# A minibinder against a YdeI/OmpD-associated protein

The target is a protein annotated as Bacteriocin-protection, YdeI or OmpD-Associated, or possibly one domain of it.

Target sequence: MSNYISFIGKVVPMAWGDSTYTVLPLPDEVMQELGKQGAKRVEGEINDHPINLALTKAPVIDQTFLYAGKTLLKECDITPGEDVEVRLRKADPNDVETPADVAQALRAAGKTDLWNALTPGRQRGLLHQIQAAKRAETRKKRIAALIKELGP

Starting minibinder, 68 residues: SEAAKAILKALKEYKKFKKVVKEEEGEEEVEEELQKSLDYVLEEFFEAADDISDKEFKKLMKKYKKIQ

In silico complex, binder last:
Amino acid sequence: MSNYISFIGKVVPMAWGDSTYTVLPLPDEVMQELGKQGAKRVEGEINDHPINLALTKAPVIDQTFLYAGKTLLKECDITPGEDVEVRLRKADPNDVETPADVAQALRAAGKTDLWNALTPGRQRGLLHQIQAAKRAETRKKRIAALIKELGP
Amino acid sequence: SEAAKAILKALKEYKKFKKVVKEEEGEEEVEEELQKSLDYVLEEFFEAADDISDKEFKKLMKKYKKIQ
């Protein structure tokens, strides 16, 4: 198990083009340590709420940052400009956590191989749609739709 | 432009998801579900931003704003 890196961070505005985005820049020492490890995604917690996010860059800012969209701000109870407690470590970008009910449905349909052939990013996007459902009925419906979309 | 292809794919998946969510009667918090999906698309933009030009980024961002 890798050790977590802990720091106090702050979500700040980043102007790029005609838009402003909210981002959580990494301190230099954290950025350098993660760079040494070749990290592309991180896992851990912000304000004790679990996260798994891509390390991202943009030409308008020197720091590596985490994109802090409206969902992250809400789920991690973040007010931009306010200090937040961060614990993170390198995550495997190819290790996509497939929920047990989704994995079971894929096995029952004989489509696990079709699922495993998708890229990790594609898997994360499709799972995001399933996980966004609030009701169990809707979740099941989206799982069935996923299985139908995977092909023959 | 593999990075641009990834962003276009994410936009295509968002358009499809938006149509599905609007057709699902009885689901609560449709706006919150759509916002979660939009944040996923923006993460894809930033993950890819190092590999695309500012001109390409602005063009793709224009497409994103049209479907939002």

The site spans a sheet with exposed hydrophobic side chains (target M14, W16, Y21, F65 and Y67) and helices rich in lysine and arginine. Binder helix 2 runs across both regions. Helix 1 lies along target R122 and Q129, the acidic loop after it meets target K134 and R135, and helix 3 reaches target W16. All structures and binding effects here are computed predictions that only experiments could confirm.

Each design is compared with its parent, the best design up to that point.

## Helix 2 and the hydrophobic sheet

The first design combines E28R, F46L and F57G, and the modelled interface deteriorates. In the parent, F46 on helix 2 nestles among target M14, W16, Y21, T56, F65 and Y67. F57 on helix 3 covers target W16, and loop residue E28 grazes target K134. The variant cannot be placed reliably. Lost aromatic surface is a plausible cause, though no mutation is isolated.

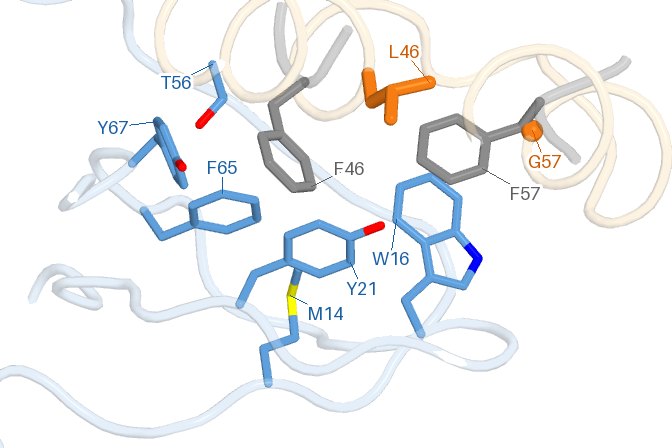
F46L and F57G, overlaid on the parent's pose near target M14, W16, Y21 and Y67, with old side chains gray, new ones orange and target residues blue. Each close-up shows one of several predicted models, with close polar atoms joined by dashes; the description keeps to bonds found in a majority of the models.

K36Q also makes the modelled interface worse. The helix 2 lysine rests against target T71 and shares a backbone hydrogen bond with target H128. Glutamine is shorter and uncharged, but without a dependable pose its contacts are unknown.

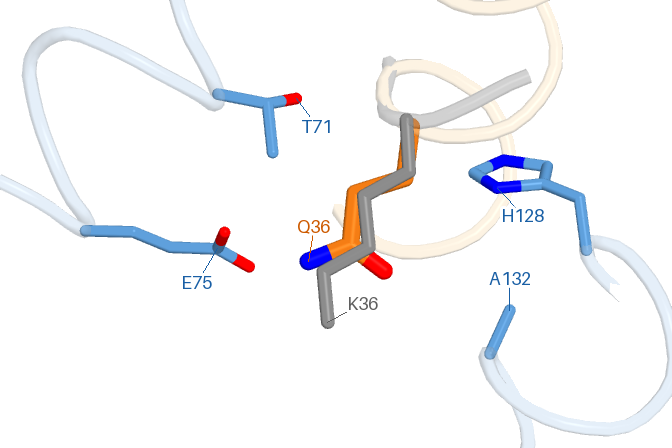
K36Q on the parent's pose, with target T71, E75, H128 and A132.

With F46Y, the modelled interface deteriorates and the binder's placement becomes uncertain. The only addition is a hydroxyl on the ring that faces the target's hydrophobic sheet. That pocket may lack either room or a hydrogen-bond partner for it.

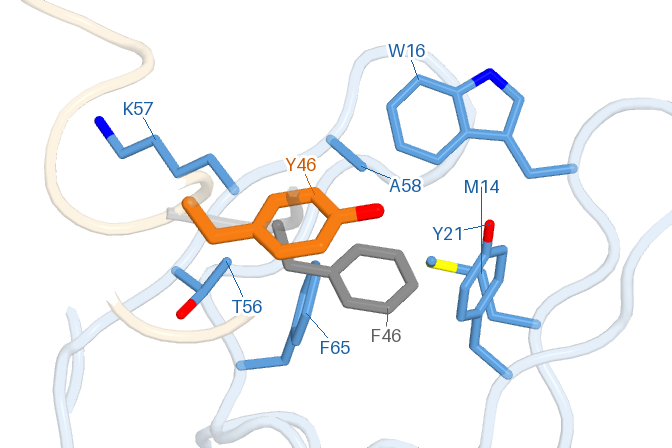
F46Y among target M14, W16, Y21, T56, K57, A58 and F65.

## Along the target's helices, from R122 to R142

F17Y, E33Q and E47S together improve the modelled interface, and this design becomes the parent. On helix 1, Y17 keeps the ring's contacts with target Q129 and R142 and adds a hydrogen bond to R142. On helix 2, Q33 trades a salt bridge with that arginine for a hydrogen bond and also bonds to the backbone of target A132. S47 only skims target A54, where glutamate lay against it.

Elsewhere, binder E27 and E28 gain contact with target K134, while binder K36 loses its backbone bond with target H128. The richer hydrogen bonding may explain the gain, but the credit belongs to the mutations as a set.

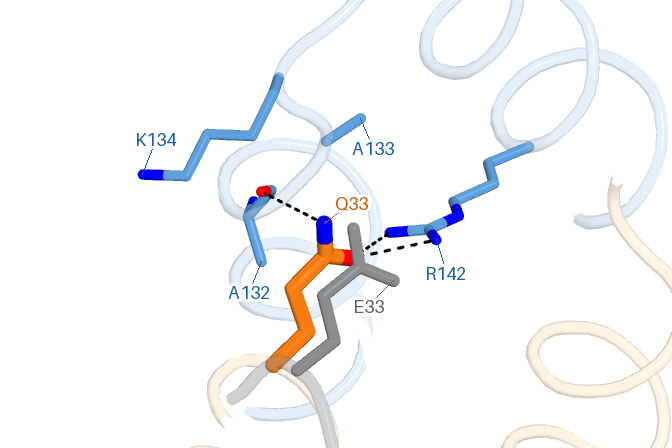
E33Q beside target A132, A133, K134 and R142.

The modelled interface deteriorates with Y40L on helix 2. Both side chains lean on target H128 in this comparison, so the local contacts do not explain the result. Binder E25 gains a salt bridge to target R142, but binder Y17 and E27 lose hydrogen bonds to target R142 and K134, respectively. The ring may help seat the binder as a whole.

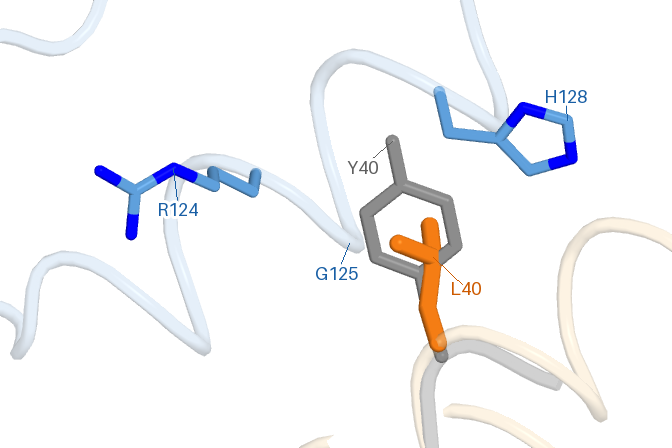
Y40L with target R124, G125 and H128.

E13D improves the modelled interface and is carried forward. The helix 1 aspartate preserves glutamate's salt bridge to target R122 and adds contact with target L126. One methylene shorter, it may supply the same charge with a closer fit.

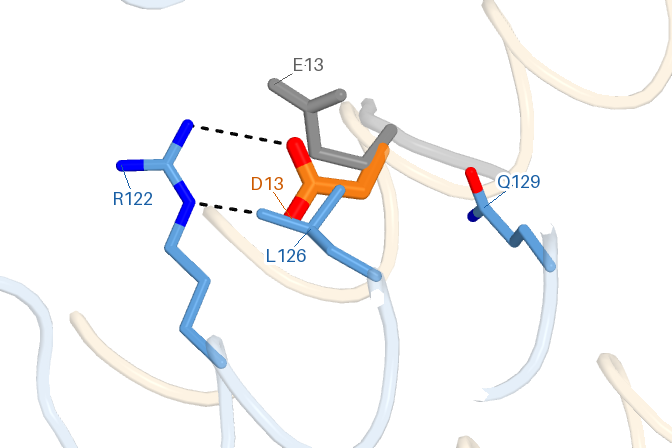
E13D with target R122, L126 and Q129.

## The target's G69–T71 turn and other polar contacts

Combining Y17V, V21I and D39E causes a large deterioration of the modelled interface, leaving no trustworthy pose. Valine removes the Y17 ring and hydroxyl that meet target Q129 and R142, while V21, also on helix 1, only brushes R142 in the parent. On helix 2, D39 hydrogen-bonds to the backbone of target K70 and T71 and to the T71 side chain. A carboxylate suits the exposed backbone NH groups at the start of a helix, and glutamate may overshoot them, although this design cannot show that separately.

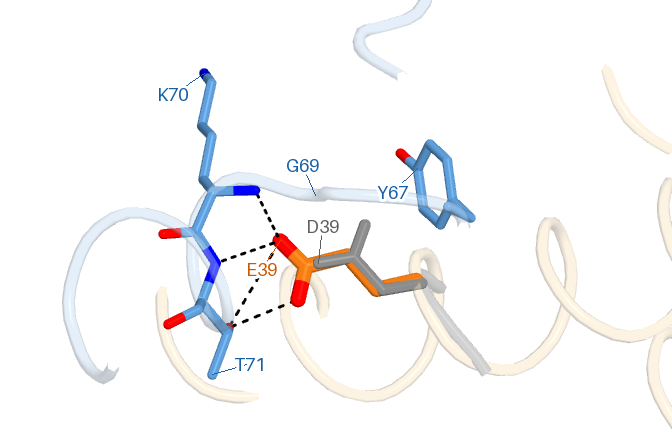
D39E with target Y67, G69, K70 and T71.

With D39Q alone, the modelled interface deteriorates sharply. Glutamine bonds to the backbone of target Y67 and G69, abandoning K70 and T71. Binder E27 also loses its hold on target K134, and new salt bridges from binder E24 and E31 to target K141 and K70 do not compensate. This suggests that the site needs aspartate's short reach, its charge, or both.

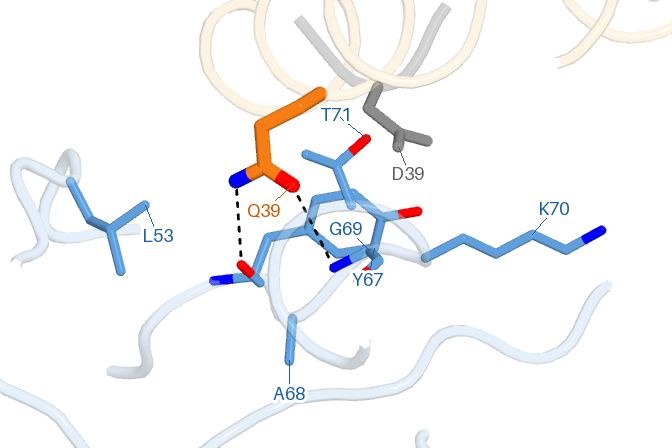
D39Q beside target L53 and the stretch from Y67 to T71.

D13W, Y17P and E44H leave the modelled interface far worse. Tryptophan cannot keep the D13 salt bridge to target R122. Proline removes the Y17 hydrogen bond to target R142 and may distort helix 1. E44 on helix 2 has only a glancing contact with target G121 to lose. The variant finds no reliable placement, so these explanations remain inferences.

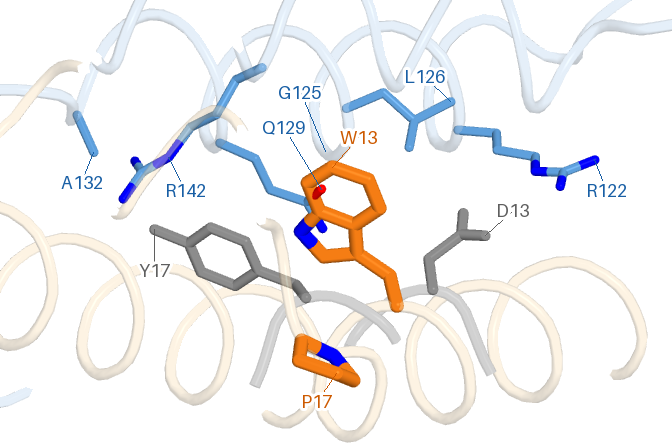
D13W and Y17P on the parent's pose, near target R122, L126, Q129 and R142.

The next design carries E24D, E27L and D39E, and its modelled interface deteriorates severely, with no dependable pose. In the parent's loop, E24 pairs with target R142, while E27 hydrogen-bonds to target T138 and the backbone of K134 and R135. A leucine side chain cannot make such bonds. D39E may again disturb the fit at target K70 and T71, but the loop mutations obscure its share.

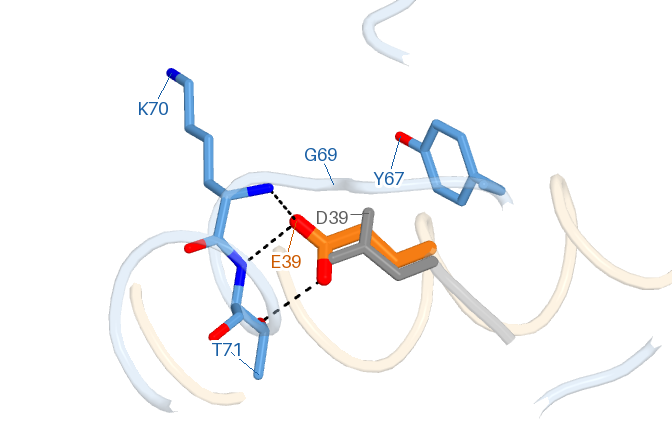
D39E at target Y67, G69, K70 and T71.

K36M brings a large deterioration in the modelled interface. In this parent, lysine forms a salt bridge with target E75. Methionine loses it, though it stays against target T71, reaches A132 and shares a backbone bond with H128. Binder Q33 also loses its bond to the target A132 backbone. Since neutral glutamine fares poorly too, the positive charge probably matters.

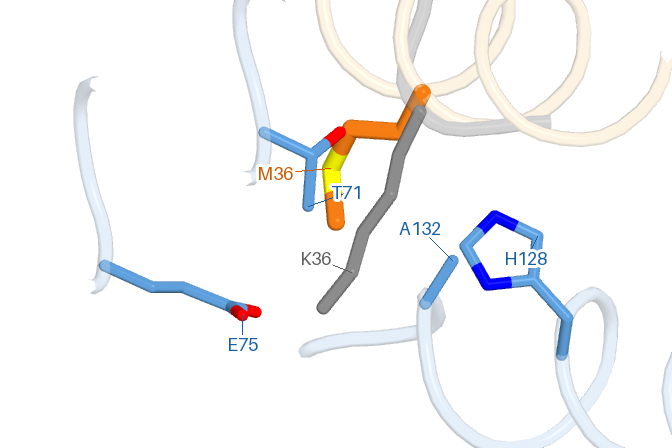
K36M with target T71, E75, H128 and A132.

## Around target R122 and along binder helix 2

With K9R, Y17F and Q35E, the modelled interface deteriorates greatly. Arginine keeps a positive charge on helix 1 beside target R122, and phenylalanine removes the hydroxyl that bonds to target R142. Q35 on helix 2 lies against target K70, where glutamate might seem welcome. The variant's pose is unresolved, and the parent's contacts do not account for so large a loss.

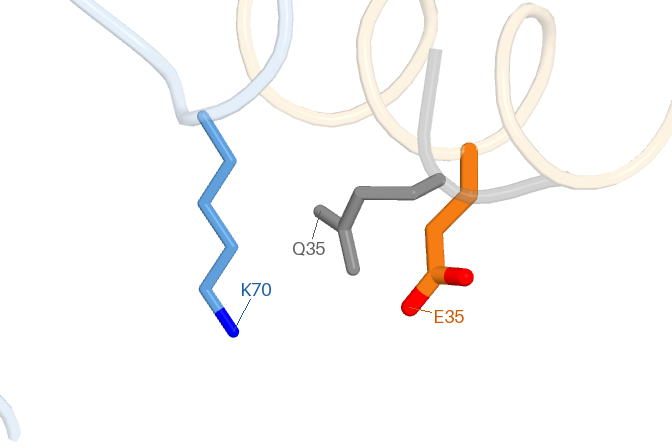
Q35E overlaid on the parent's pose beside target K70.

K9Q improves the modelled interface and joins the parent. Glutamine maintains contact with target R122 without placing a second positive charge next to it. That relief appears to outweigh two costs: binder D13 now sits near the like-charged target E149, and binder E28 loses contact with target K134.

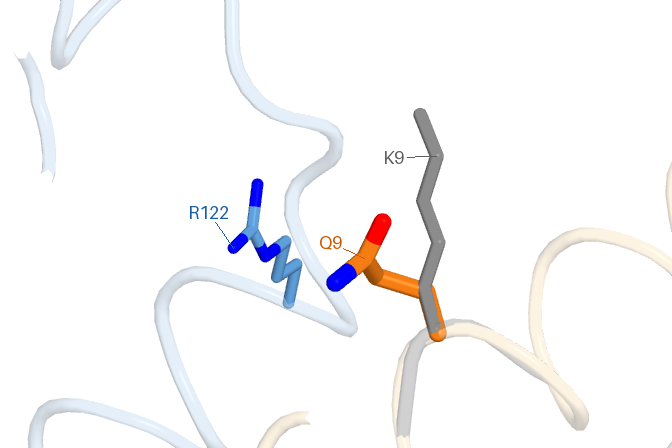
K9Q beside target R122.

The modelled interface improves with A6E, S37G and Y40F, and all three are kept. Where alanine has no steady contact, E6 on helix 1 touches and hydrogen-bonds to target T119. Position 37 on helix 2 remains marginal, shifting from target Q129 to H128. F40 stays against target R124 and G125 but gives up tyrosine's contact with H128 and its hydrogen bond to the G121 backbone.

Binder E43 also recovers a salt bridge to target R41, while binder D13 slips away from target L126. The hydroxyl at position 40 seems dispensable in this combination, but no single mutation can claim the improvement.

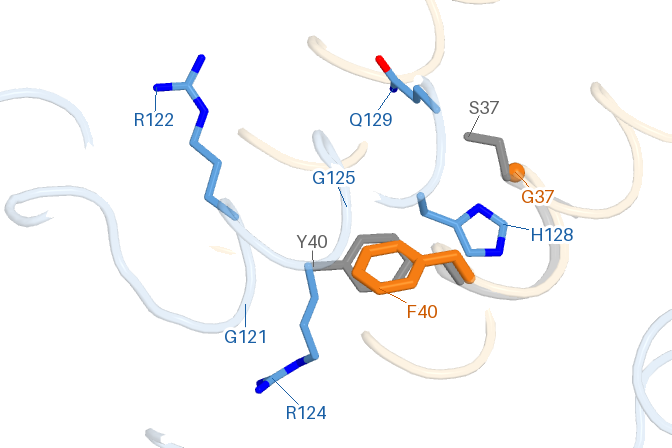
Y40F and S37G with target G121, R122, R124, G125, H128 and Q129.

Y17F, K36R and L42I make the modelled interface much worse, and the binder cannot be positioned with confidence. F17 lacks the hydroxyl for target R142. Arginine keeps the charge that binder K36 offers target E75, but in a bulkier group. Isoleucine changes the branching where L42 on helix 2 meets target Y21 and Y67. Any of these could contribute.

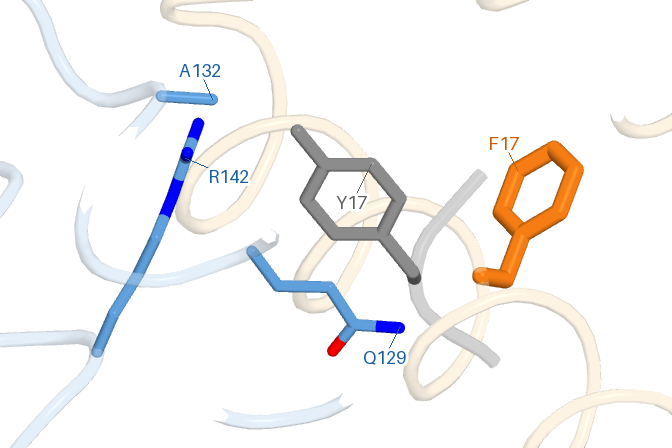
Y17F on the parent's pose, with target Q129, A132 and R142.

## The loop after helix 2

I52L leaves the modelled interface essentially unchanged, so the parent stays. Neither residue makes a lasting contact with the target. Binder F40 and E43 pick up contacts with target H128 and L53, respectively, without clear benefit.

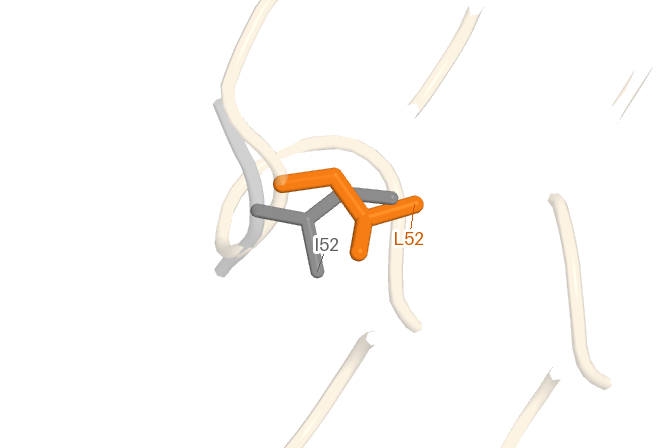
I52L, with no target residue close enough to draw.

## What the target wants from a binder

The best design carries A6E, K9Q, E13D, F17Y, E33Q, S37G, Y40F and E47S. Its modelled interface is far better than the starting one and is predicted with confidence.

Final sequence: SEAAKEILQALKDYKKYKKVVKEEEGEEEVEEQLQKGLDFVLEEFFSAADDISDKEFKKLMKKYKKIQ

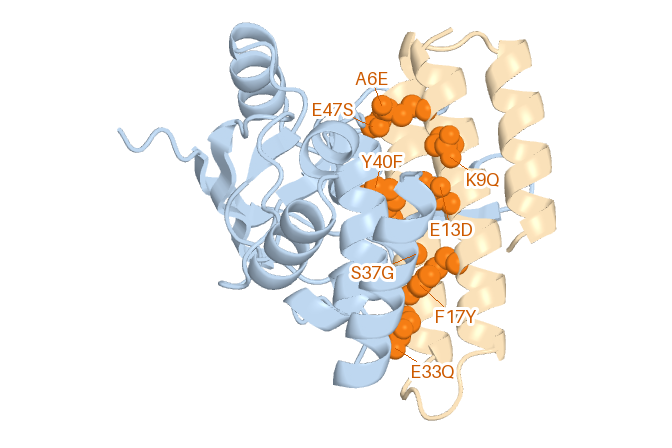
The final complex, with the target pale blue, the binder pale orange and side chains that differ from the start as orange spheres.

On helix 2, the predictions favor phenylalanine at 46 for the target's hydrophobic sheet, aspartate at 39 for the backbone of target K70 and T71, and lysine at 36 near target E75. Single mutations support each choice. They also favor an aromatic ring at 40 against target R124 and G125. Binder L42 and F57 extend the hydrophobic contact, though neither is tested alone.

On helix 1, the models prefer neutral glutamine at 9 and a short acid at 13 around target R122. Evidence from combined mutations points to hydrogen-bonding side chains at 17 and 33 for target R142, and to an acidic loop, including E27, against target K134, R135 and T138.

The predictions disfavor a hydroxyl on the ring at 46, a neutral residue at 36, a longer side chain at 39, leucine at 40 and a positive charge at 9. Even conservative substitutions can weaken predicted binding where a side chain already matches the target in shape and charge.